# Side-chain replacements in a minibinder against an AsnC family regulator

The target is an AsnC family transcriptional regulator from Skermanella stibiiresistens.

Target sequence: MLSILQGEGRVTNIDLAERIGMAPSPCLRHVKALEADGVIEGYSARLNRRALGFGVLAFVQINLSQHTDDSVERFTEALGRLSEVTECYAVTGDFDYLLRVVARDLDDLGESVLRRLLRLPGVKDVRSTIVLDVVKNAPPVPLV

Starting binder sequence: SNARIGFDMYPEGDREVVVVRVTKARLREIRENPGSRIARRGAEFLRELLAYLARQPPSPIPRFTVVPDNEN

Predicted complex (target, then binder):
């Protein structure tokens, strides 16, 4: 049931139950249990960023000048206000954070997005790698 | 990791400066495989980046750099 739900978030309970060989009522109880247990975190539409005018996808590397708890808190709080930053990861490596960033175009990336990132509290430098193509865009969790 | 086309921002005095880095391998891919989707997308972005750099104020720092293919 999880593989169907991850690929088809709008599947009806009746169709889901039929595809897994289960009656509708116990199927719904299992789905509700998975939601209650936090195995299913939620449901959302996947949007086409290009159709919405975000022609640029980039991954941005951030280094902070200091790594005290206060410096990290100021950075993450300010970062949380930037809707252009869709993901942020603290990473092991030669830099501190890896960000997924969208922009309308390269002018927007340079004049707005990267500039605001560089001006965030404690940011030492900003490096970006522009996505040329999405080669694989599969469901985020491997299931059997 | 090797950023085949990099678009970086650095502080310089009281302003920010954008630098573009391109690997030799990326330039060769664009020249030798013009029909591939990756090469066309790379060429499009590189042209846009060069146009962006042309609109920026003058800087003593080189704004466009061809870099070795190895990782940084």
């Amino acid at each position: 049931m999880l593989s169907i739900l991850q690929g088809e978030g709008r599947v009806t309970n009746i169709d889901l139950a039929e595809r897994i060989g289960m009656a509708p009522s116990p199927c719904l109880r299992h789905v509700k249990a998975l939601e209650a247990d936090g195995v299913i975190e939620g449901y959302s539409a996947r949007l086409n960023r290009r159709a919405l005018g975000f022609g640029v996808l980039a991954f941005v590397q951030i280094n902070l000048s200091q790594h005290t708890d206060d410096s990290v808190e100021r950075f993450t709080e300010a970062l949380g206000r930037l809707s252009e930053v869709t993901e942020c990861y603290a990473v092991t490596g030669d830099f501190d954070y890896l960000l997924r960033v969208v922009a309308r175009d390269l002018d927007d990336l340079g004049e707005s997005v990267l500039r605001r990132l560089l001006r965030l509290p404690g940011v030492k430098d900003v490096r970006s790698t522009i996505v040329l193509d999405v080669v694989k865009n599969a469901p985020p969790v491997p299931l059997v | 990791s090797n950023a085949r086309i990099g678009f970086d921002m650095y502080p310089e005095g009281d302003r920010e400066v954008v630098v573009v880095r391109v690997t030799k391998a990326r330039l060769r891919e664009i020249r030798e495989n013009p029909g591939s989707r990756i090469a066309r997308r790379g060429a499009e972005f590189l042209r846009e980046l060069l146009a962006y750099l042309a609109r920026q104020p003058p800087s003593p720092i080189p704004r466009f750099t061809v870099v070795p293919d190895n990782e940084n």

Every structure and every effect on binding described here comes from computation, not from experiment.

## The first binder strand

Q: Step 1 makes F7S in the template, meaning the best design so far, here the starting binder. Binder Phe7 rests against target Leu109, Gly110, Leu114 and Ile130, and its backbone hydrogen-bonds to Ser128. What does serine do here?

A: Computed binding goes down. No reliable pose emerges, but serine is probably too short to reach the hydrophobic patch that the ring covers.

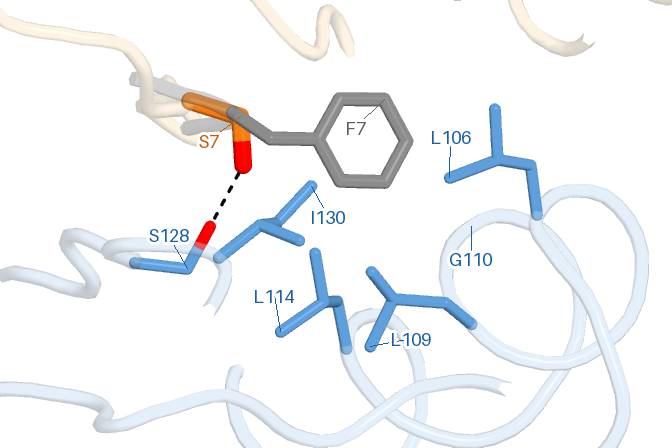
F7S, with the old side chain in gray, the new one in orange, and target residues including Leu109, Leu114 and Ile130 in blue. Dashes in these pictures mark polar contacts in a single prediction; the text follows the consensus of the predictions, so the two can differ.

Q: Step 2 is M9W. Binder Met9 lies against target Gly110, Leu114, Arg115 and Leu118, pairing its backbone with that of Val126. How does tryptophan compare?

A: It lowers computed binding. Its placement is uncertain, though a bulky, rigid indole may fit poorly where methionine can bend along the target helix.

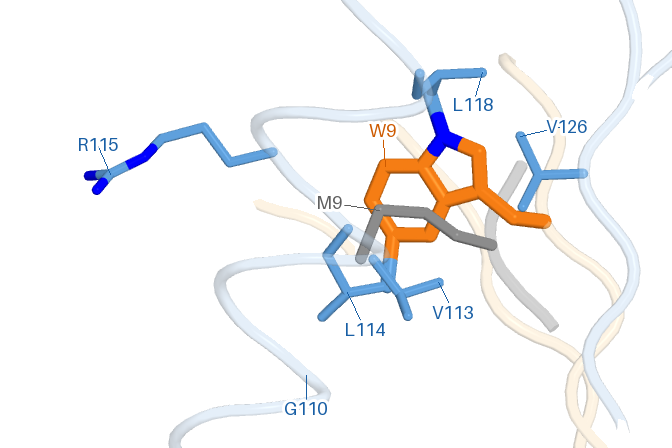
M9W beside target Gly110, Leu114, Arg115, Leu118 and Val126.

Q: Step 3, M9F, offers that same helix a phenyl ring in place of methionine. What follows?

A: Computed binding falls again, with no dependable pose. Both aromatics are hydrophobic, so the results suggest that this site prefers a slim, flexible chain.

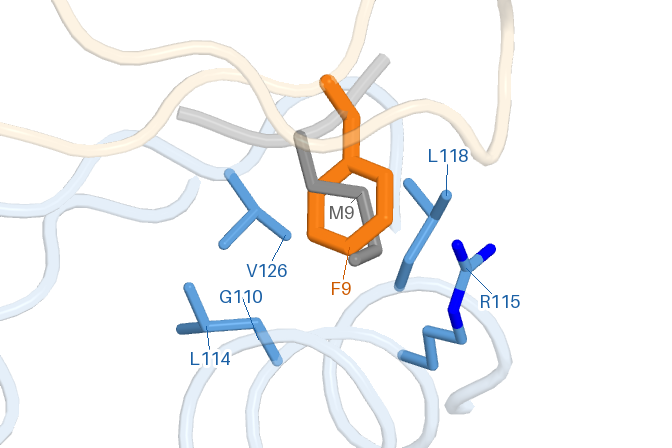
M9F near target Leu114, Arg115, Leu118 and Val126.

## Along the second binder helix

Q: Binder Ile38 only grazes target Leu132 and Asp133. What happens when step 4, I38E, puts a negative charge there?

A: Computed binding holds level, and the replacement is not kept. Glu38 makes no lasting target contact. Among other shifts, binder Tyr10 and Glu16 gain hydrogen bonds to target Arg127 and Arg115 respectively, while binder Arg37 loses its salt bridge to target Asp133. Gains and losses may cancel.

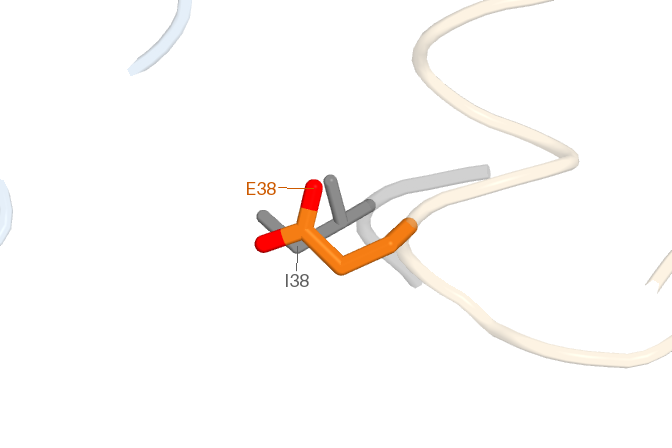
I38E, with the old binder laid onto the new pose and no target residue near enough to draw.

Q: Step 5, R55N, removes the charge with which binder Arg55 forms a salt bridge to target Asp107. What is the effect?

A: Computed binding stays about the same. The new contacts cannot be assigned, but the bridge seems dispensable, as salt bridges exposed to water often are.

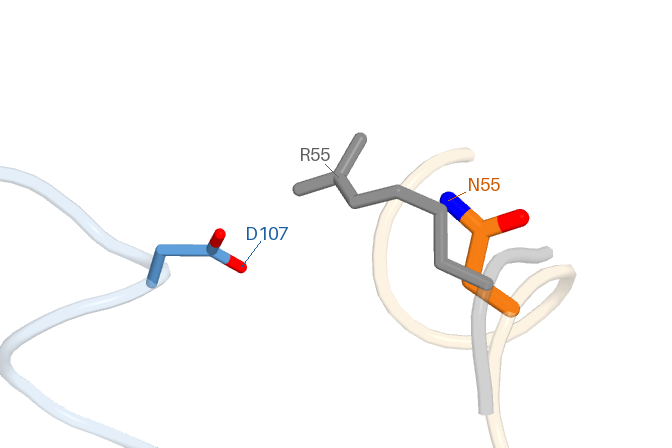
R55N opposite target Asp107.

Q: Step 6 is Y52T. Binder Tyr52 leans on target Asp107 and Glu111 and hydrogen-bonds to the latter. How does threonine fare?

A: Computed binding drops, and the pose is unresolved. Threonine also has a hydroxyl, but probably lacks the reach to make that bond or cover the same surface.

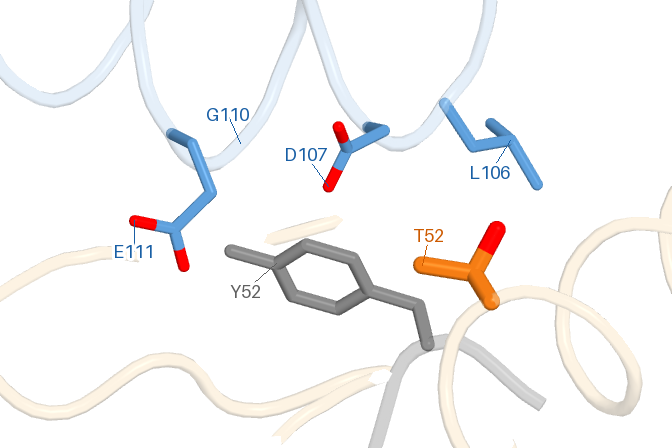
Y52T with target Leu106, Asp107, Gly110 and Glu111.

Q: Step 7, L49V, shortens a binder side chain that touches target Leu106. What results?

A: There is little change in computed binding. Val49 merely brushes Leu106, but binder Phe7 now contacts that leucine and binder Tyr10 hydrogen-bonds to target Arg127, which may compensate.

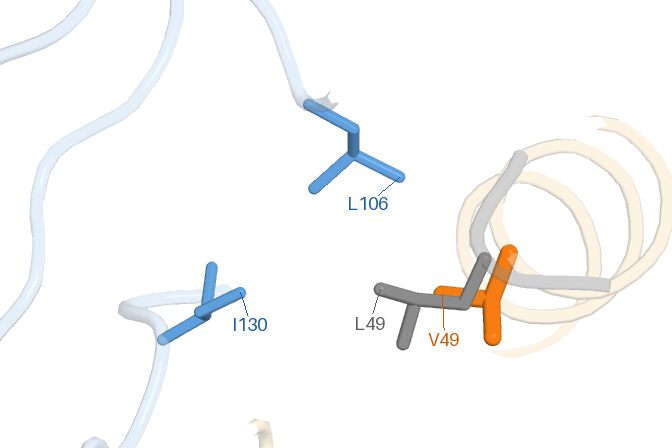
L49V near target Leu106 and Ile130.

Q: Step 8 is R41V. Binder Arg41 lies on target Leu132, hydrogen-bonds to its backbone, and sits near the like charge of target Arg50. How does valine compare?

A: Computed binding is essentially unchanged. Val41 keeps only the packing against Leu132, so relief from repulsion perhaps offsets the lost hydrogen bond.

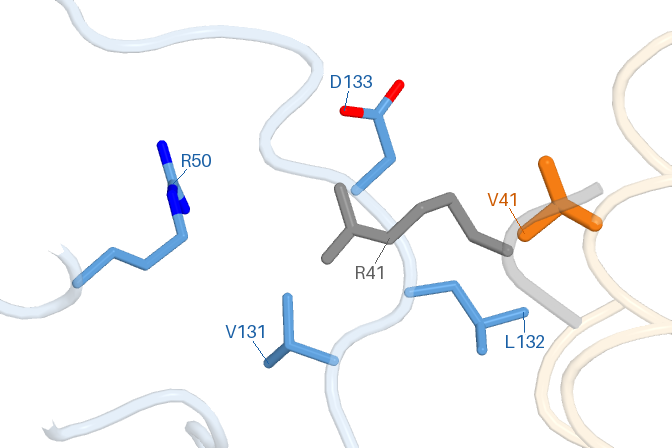
R41V among target Arg50, Leu132 and Asp133.

## Binder strands facing the target helix

Q: Step 9 is F7W, still on the starting template. What does a larger ring do where binder Phe7 meets target Leu109, Gly110, Leu114 and Ile130?

A: It leaves computed binding about where it was. This template appears to tolerate the bulk, although no trustworthy pose shows how.

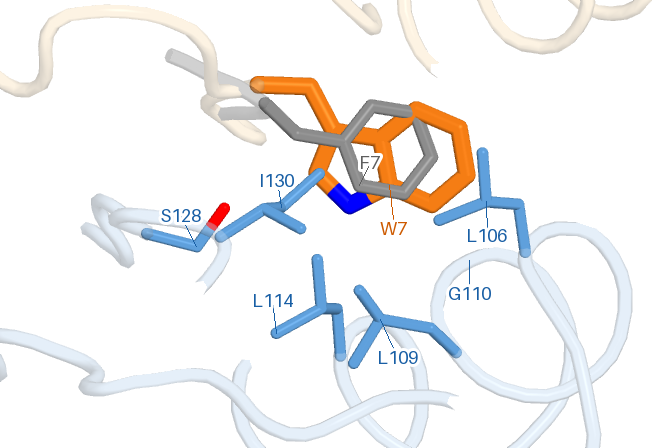
F7W by target Leu109, Gly110, Leu114 and Ile130.

Q: Step 10, F7Q, swaps the ring on that hydrophobic patch for a polar amide. What happens?

A: Computed binding again holds steady. Gln7 keeps the contact with target Leu114 and the backbone bonds to Ser128. Binder Ile5 and Arg21 gain hydrogen bonds to the target backbone at Ile130 and Ser128 respectively, and binder Arg26 meets target Leu132. These additions and glutamine's length may explain why it fares better than serine.

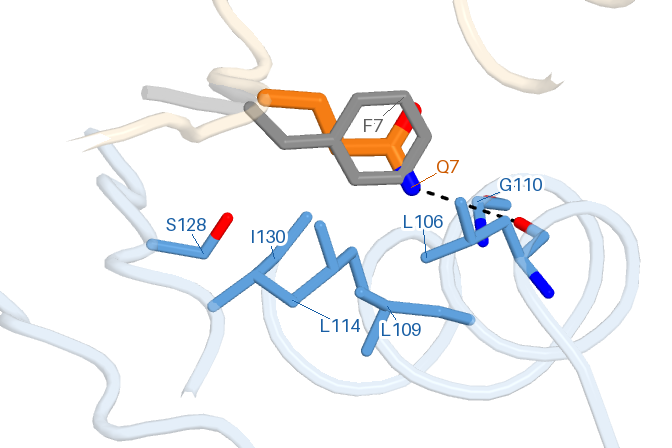
F7Q with target Leu114, Ser128 and Ile130.

Q: Step 11 is E16Y, on the second binder strand. Glu16 touches target Arg115 and Leu118 and forms salt bridges with Arg115 and Arg119. What does tyrosine bring?

A: Computed binding goes down. The new arrangement is uncertain, but a neutral ring cannot form those salt bridges, and their loss is the likely cost.

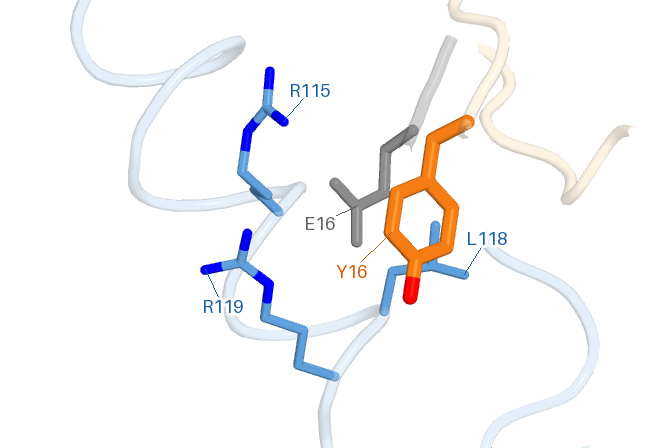
E16Y facing target Arg115, Leu118 and Arg119.

## Around the target strand and the loop after it

Q: Step 12, R41M, replaces the binder arginine that lies on target Leu132, near Arg50, with a long neutral chain. What is the result?

A: Computed binding hardly moves. Met41 contacts target Leu132 and Asp133, and binder Phe7 reaches target Leu106. As with valine, the hydrogen bond and the repulsion vanish together, possibly balancing out.

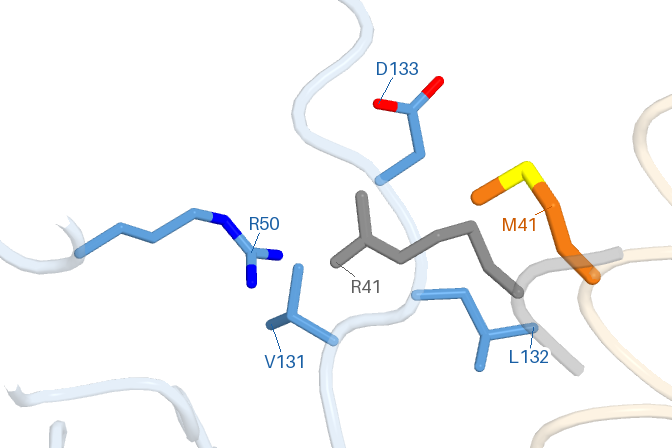
R41M beside target Arg50, Leu132 and Asp133.

Q: Step 13 is F45I. Phe45, on the second binder helix, presses against target Ile130 and Leu132. How does a smaller, branched side chain do?

A: Computed binding goes up sharply, and this variant becomes the template. Ile45 keeps Ile130 and exchanges Leu132 for target Leu106. Binder Ile38 takes up contact with Leu132, binder Tyr52 hydrogen-bonds to target Arg115, and binder Glu16 settles against target Arg119. Binder Arg41 loses both its backbone bond to Leu132 and its closeness to target Arg50, while binder Met9 leaves target Leu118. Such widespread changes suggest that isoleucine lets the whole helix seat better.

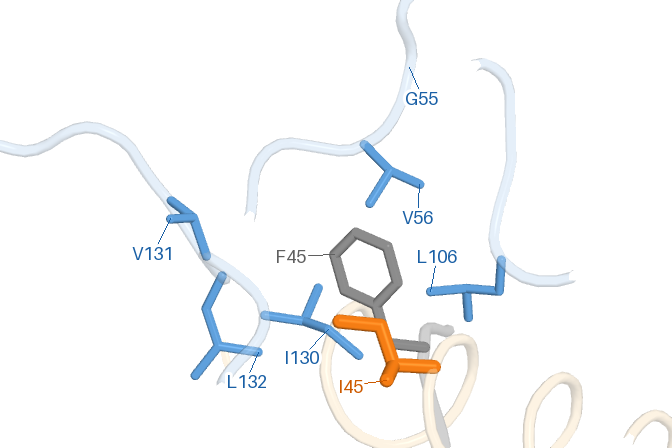
F45I amid target Leu106, Ile130 and Leu132.

Q: Step 14 is Y10I. Binder Tyr10 rests on Asp125 in the target strand. What does isoleucine do there?

A: Computed binding declines. Ile10 leaves Asp125 and only skims target Leu118. Binder Met9 regains Leu118, but binder Tyr52 and Gln56 lose hydrogen bonds to target Arg115, and binder Glu16 loses packing against target Arg119. Tyrosine may help hold the orientation those contacts need.

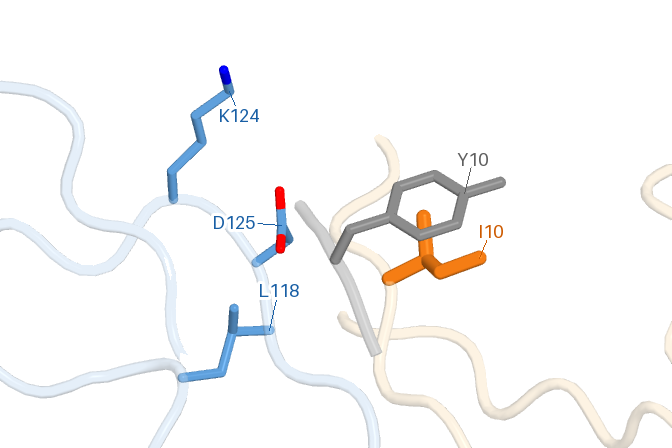
Y10I near target Leu118, Lys124 and Asp125.

Q: Step 15 repeats R41M on the Ile45 template, where binder Arg41 simply lies against target Leu132. How does it fare in this setting?

A: Computed binding is about the same. Met41 preserves that contact, which presumably needs no charge, while binder Ile38 loses touch with target Asp133.

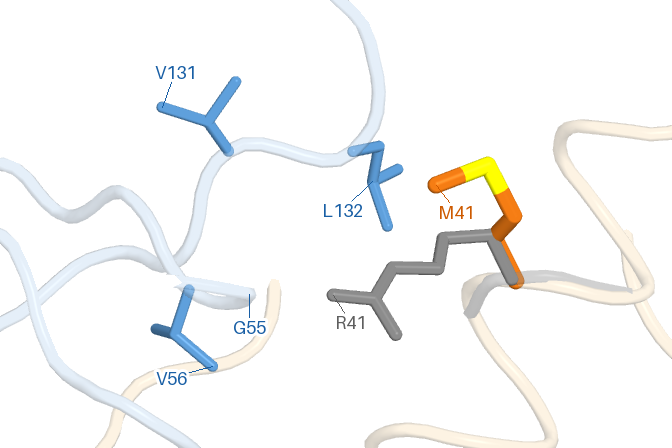
R41M with target Gly55, Val56, Val131 and Leu132.

## The rim of the interface

Q: Step 16 is P60V, on the third binder strand, where Pro60 has no persistent contact with the target. What follows?

A: Computed binding rises, and Val60 joins the template. It only brushes target Arg115, while binder Glu16 loses packing against target Arg119 and binder Gln56 loses its hydrogen bond to target Glu111. The contacts do not explain the gain. Valine may steady the strand, since it favors extended backbones and has the amide hydrogen that proline lacks.

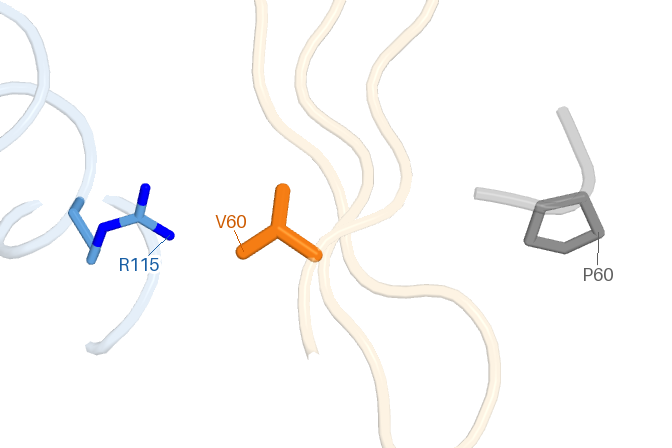
P60V near target Arg115, with the old binder laid onto the new pose.

Q: Step 17, R41H, puts an imidazole where binder Arg41 touches target Leu132. What is the effect?

A: No real shift in computed binding follows, so arginine stays. His41 rests on Leu132 and hydrogen-bonds to its backbone, but binder Ile38 loses contact with that leucine, perhaps an even trade.

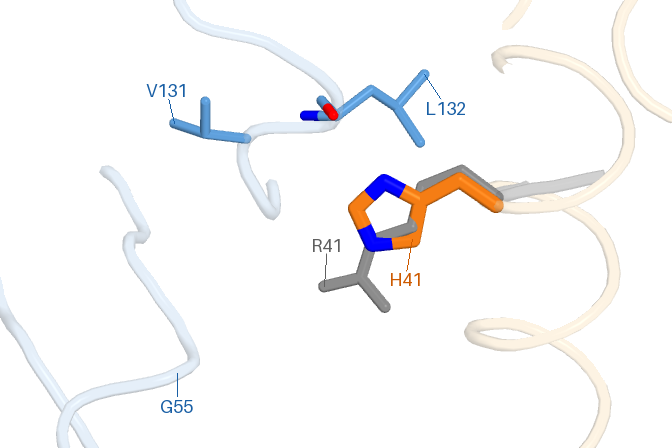
R41H beside target Gly55, Val131 and Leu132.

Q: Step 18 is R26L. Arg26, on the first binder helix, makes only glancing contact with target Leu132. How does leucine compare?

A: Computed binding goes up, and the replacement is carried forward. Leu26 touches Leu132 just as lightly, but binder Ile5 now pairs its backbone with that of target Ile130. The benefit may therefore be indirect, through longer strand pairing.

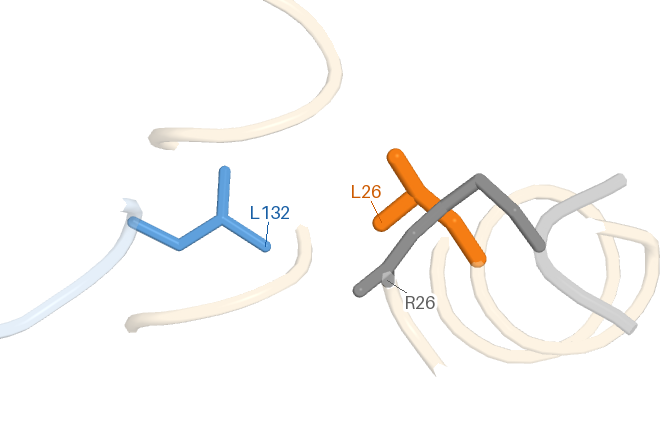
R26L near target Leu132.

## The central hydrophobic patch

Q: Step 19 makes F7W in the template carrying Leu26, Ile45 and Val60. Binder Phe7 still contacts target Leu109, Gly110, Leu114 and Ile130. What does tryptophan do now?

A: Computed binding goes down. Trp7 keeps its backbone bonds to target Ser128 and most of the packing, but gives up Ile130, which binder Leu49 now touches. Binder Asp8 trades a hydrogen bond to Ser128 for a salt bridge with target Arg127, and binder Tyr52 leaves target Gly110. Since the same replacement is neutral in step 9, this interface may have less room for the larger ring.

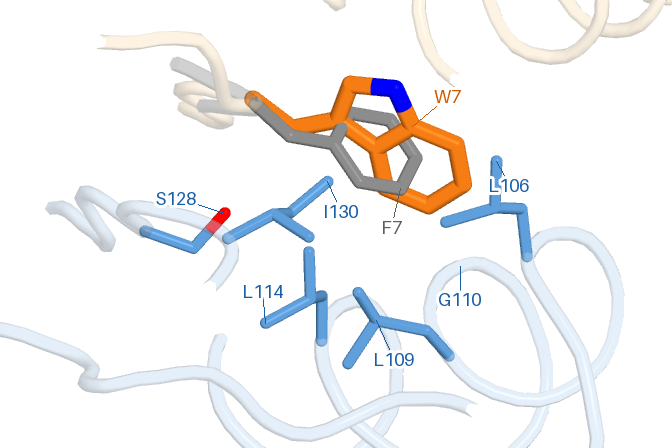
F7W among target Leu109, Gly110, Leu114, Ser128 and Ile130.

## The whole interface

The best design is that of step 18, combining R26L, F45I and P60V. Its computed binding is far above that of the start.

Final binder sequence: SNARIGFDMYPEGDREVVVVRVTKALLREIRENPGSRIARRGAEILRELLAYLARQPPSVIPRFTVVPDNEN

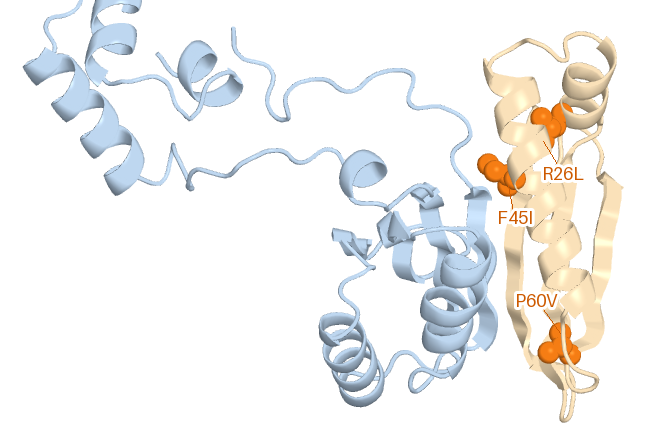
The final complex, with the target in pale blue, the binder in pale orange and the side chains that differ from the start as orange spheres.

The predictions favor a binder strand whose backbone pairs with target Val126, Ser128 and Ile130 while its side chains cover the patch around Leu114. On the binder, that means phenylalanine at 7 (although glutamine is tolerated in the starting design), flexible methionine at 9 and tyrosine at 10. They also favor glutamate at binder position 16, facing target Arg115 and Arg119, and tyrosine at 52, reaching target Glu111 and Arg115.

The largest predicted gain comes from isoleucine at binder position 45, between target Leu106 and Ile130. Leucine at 26 and valine at 60 help with little direct contact, while positions 38, 41, 49 and 55 are indifferent to the replacements tried. The predictions argue against aromatic rings at 9, serine at 7, tryptophan at 7 in the final design, shrinking the tyrosine at 10 or 52, and trading the negative charge at 16 for a ring.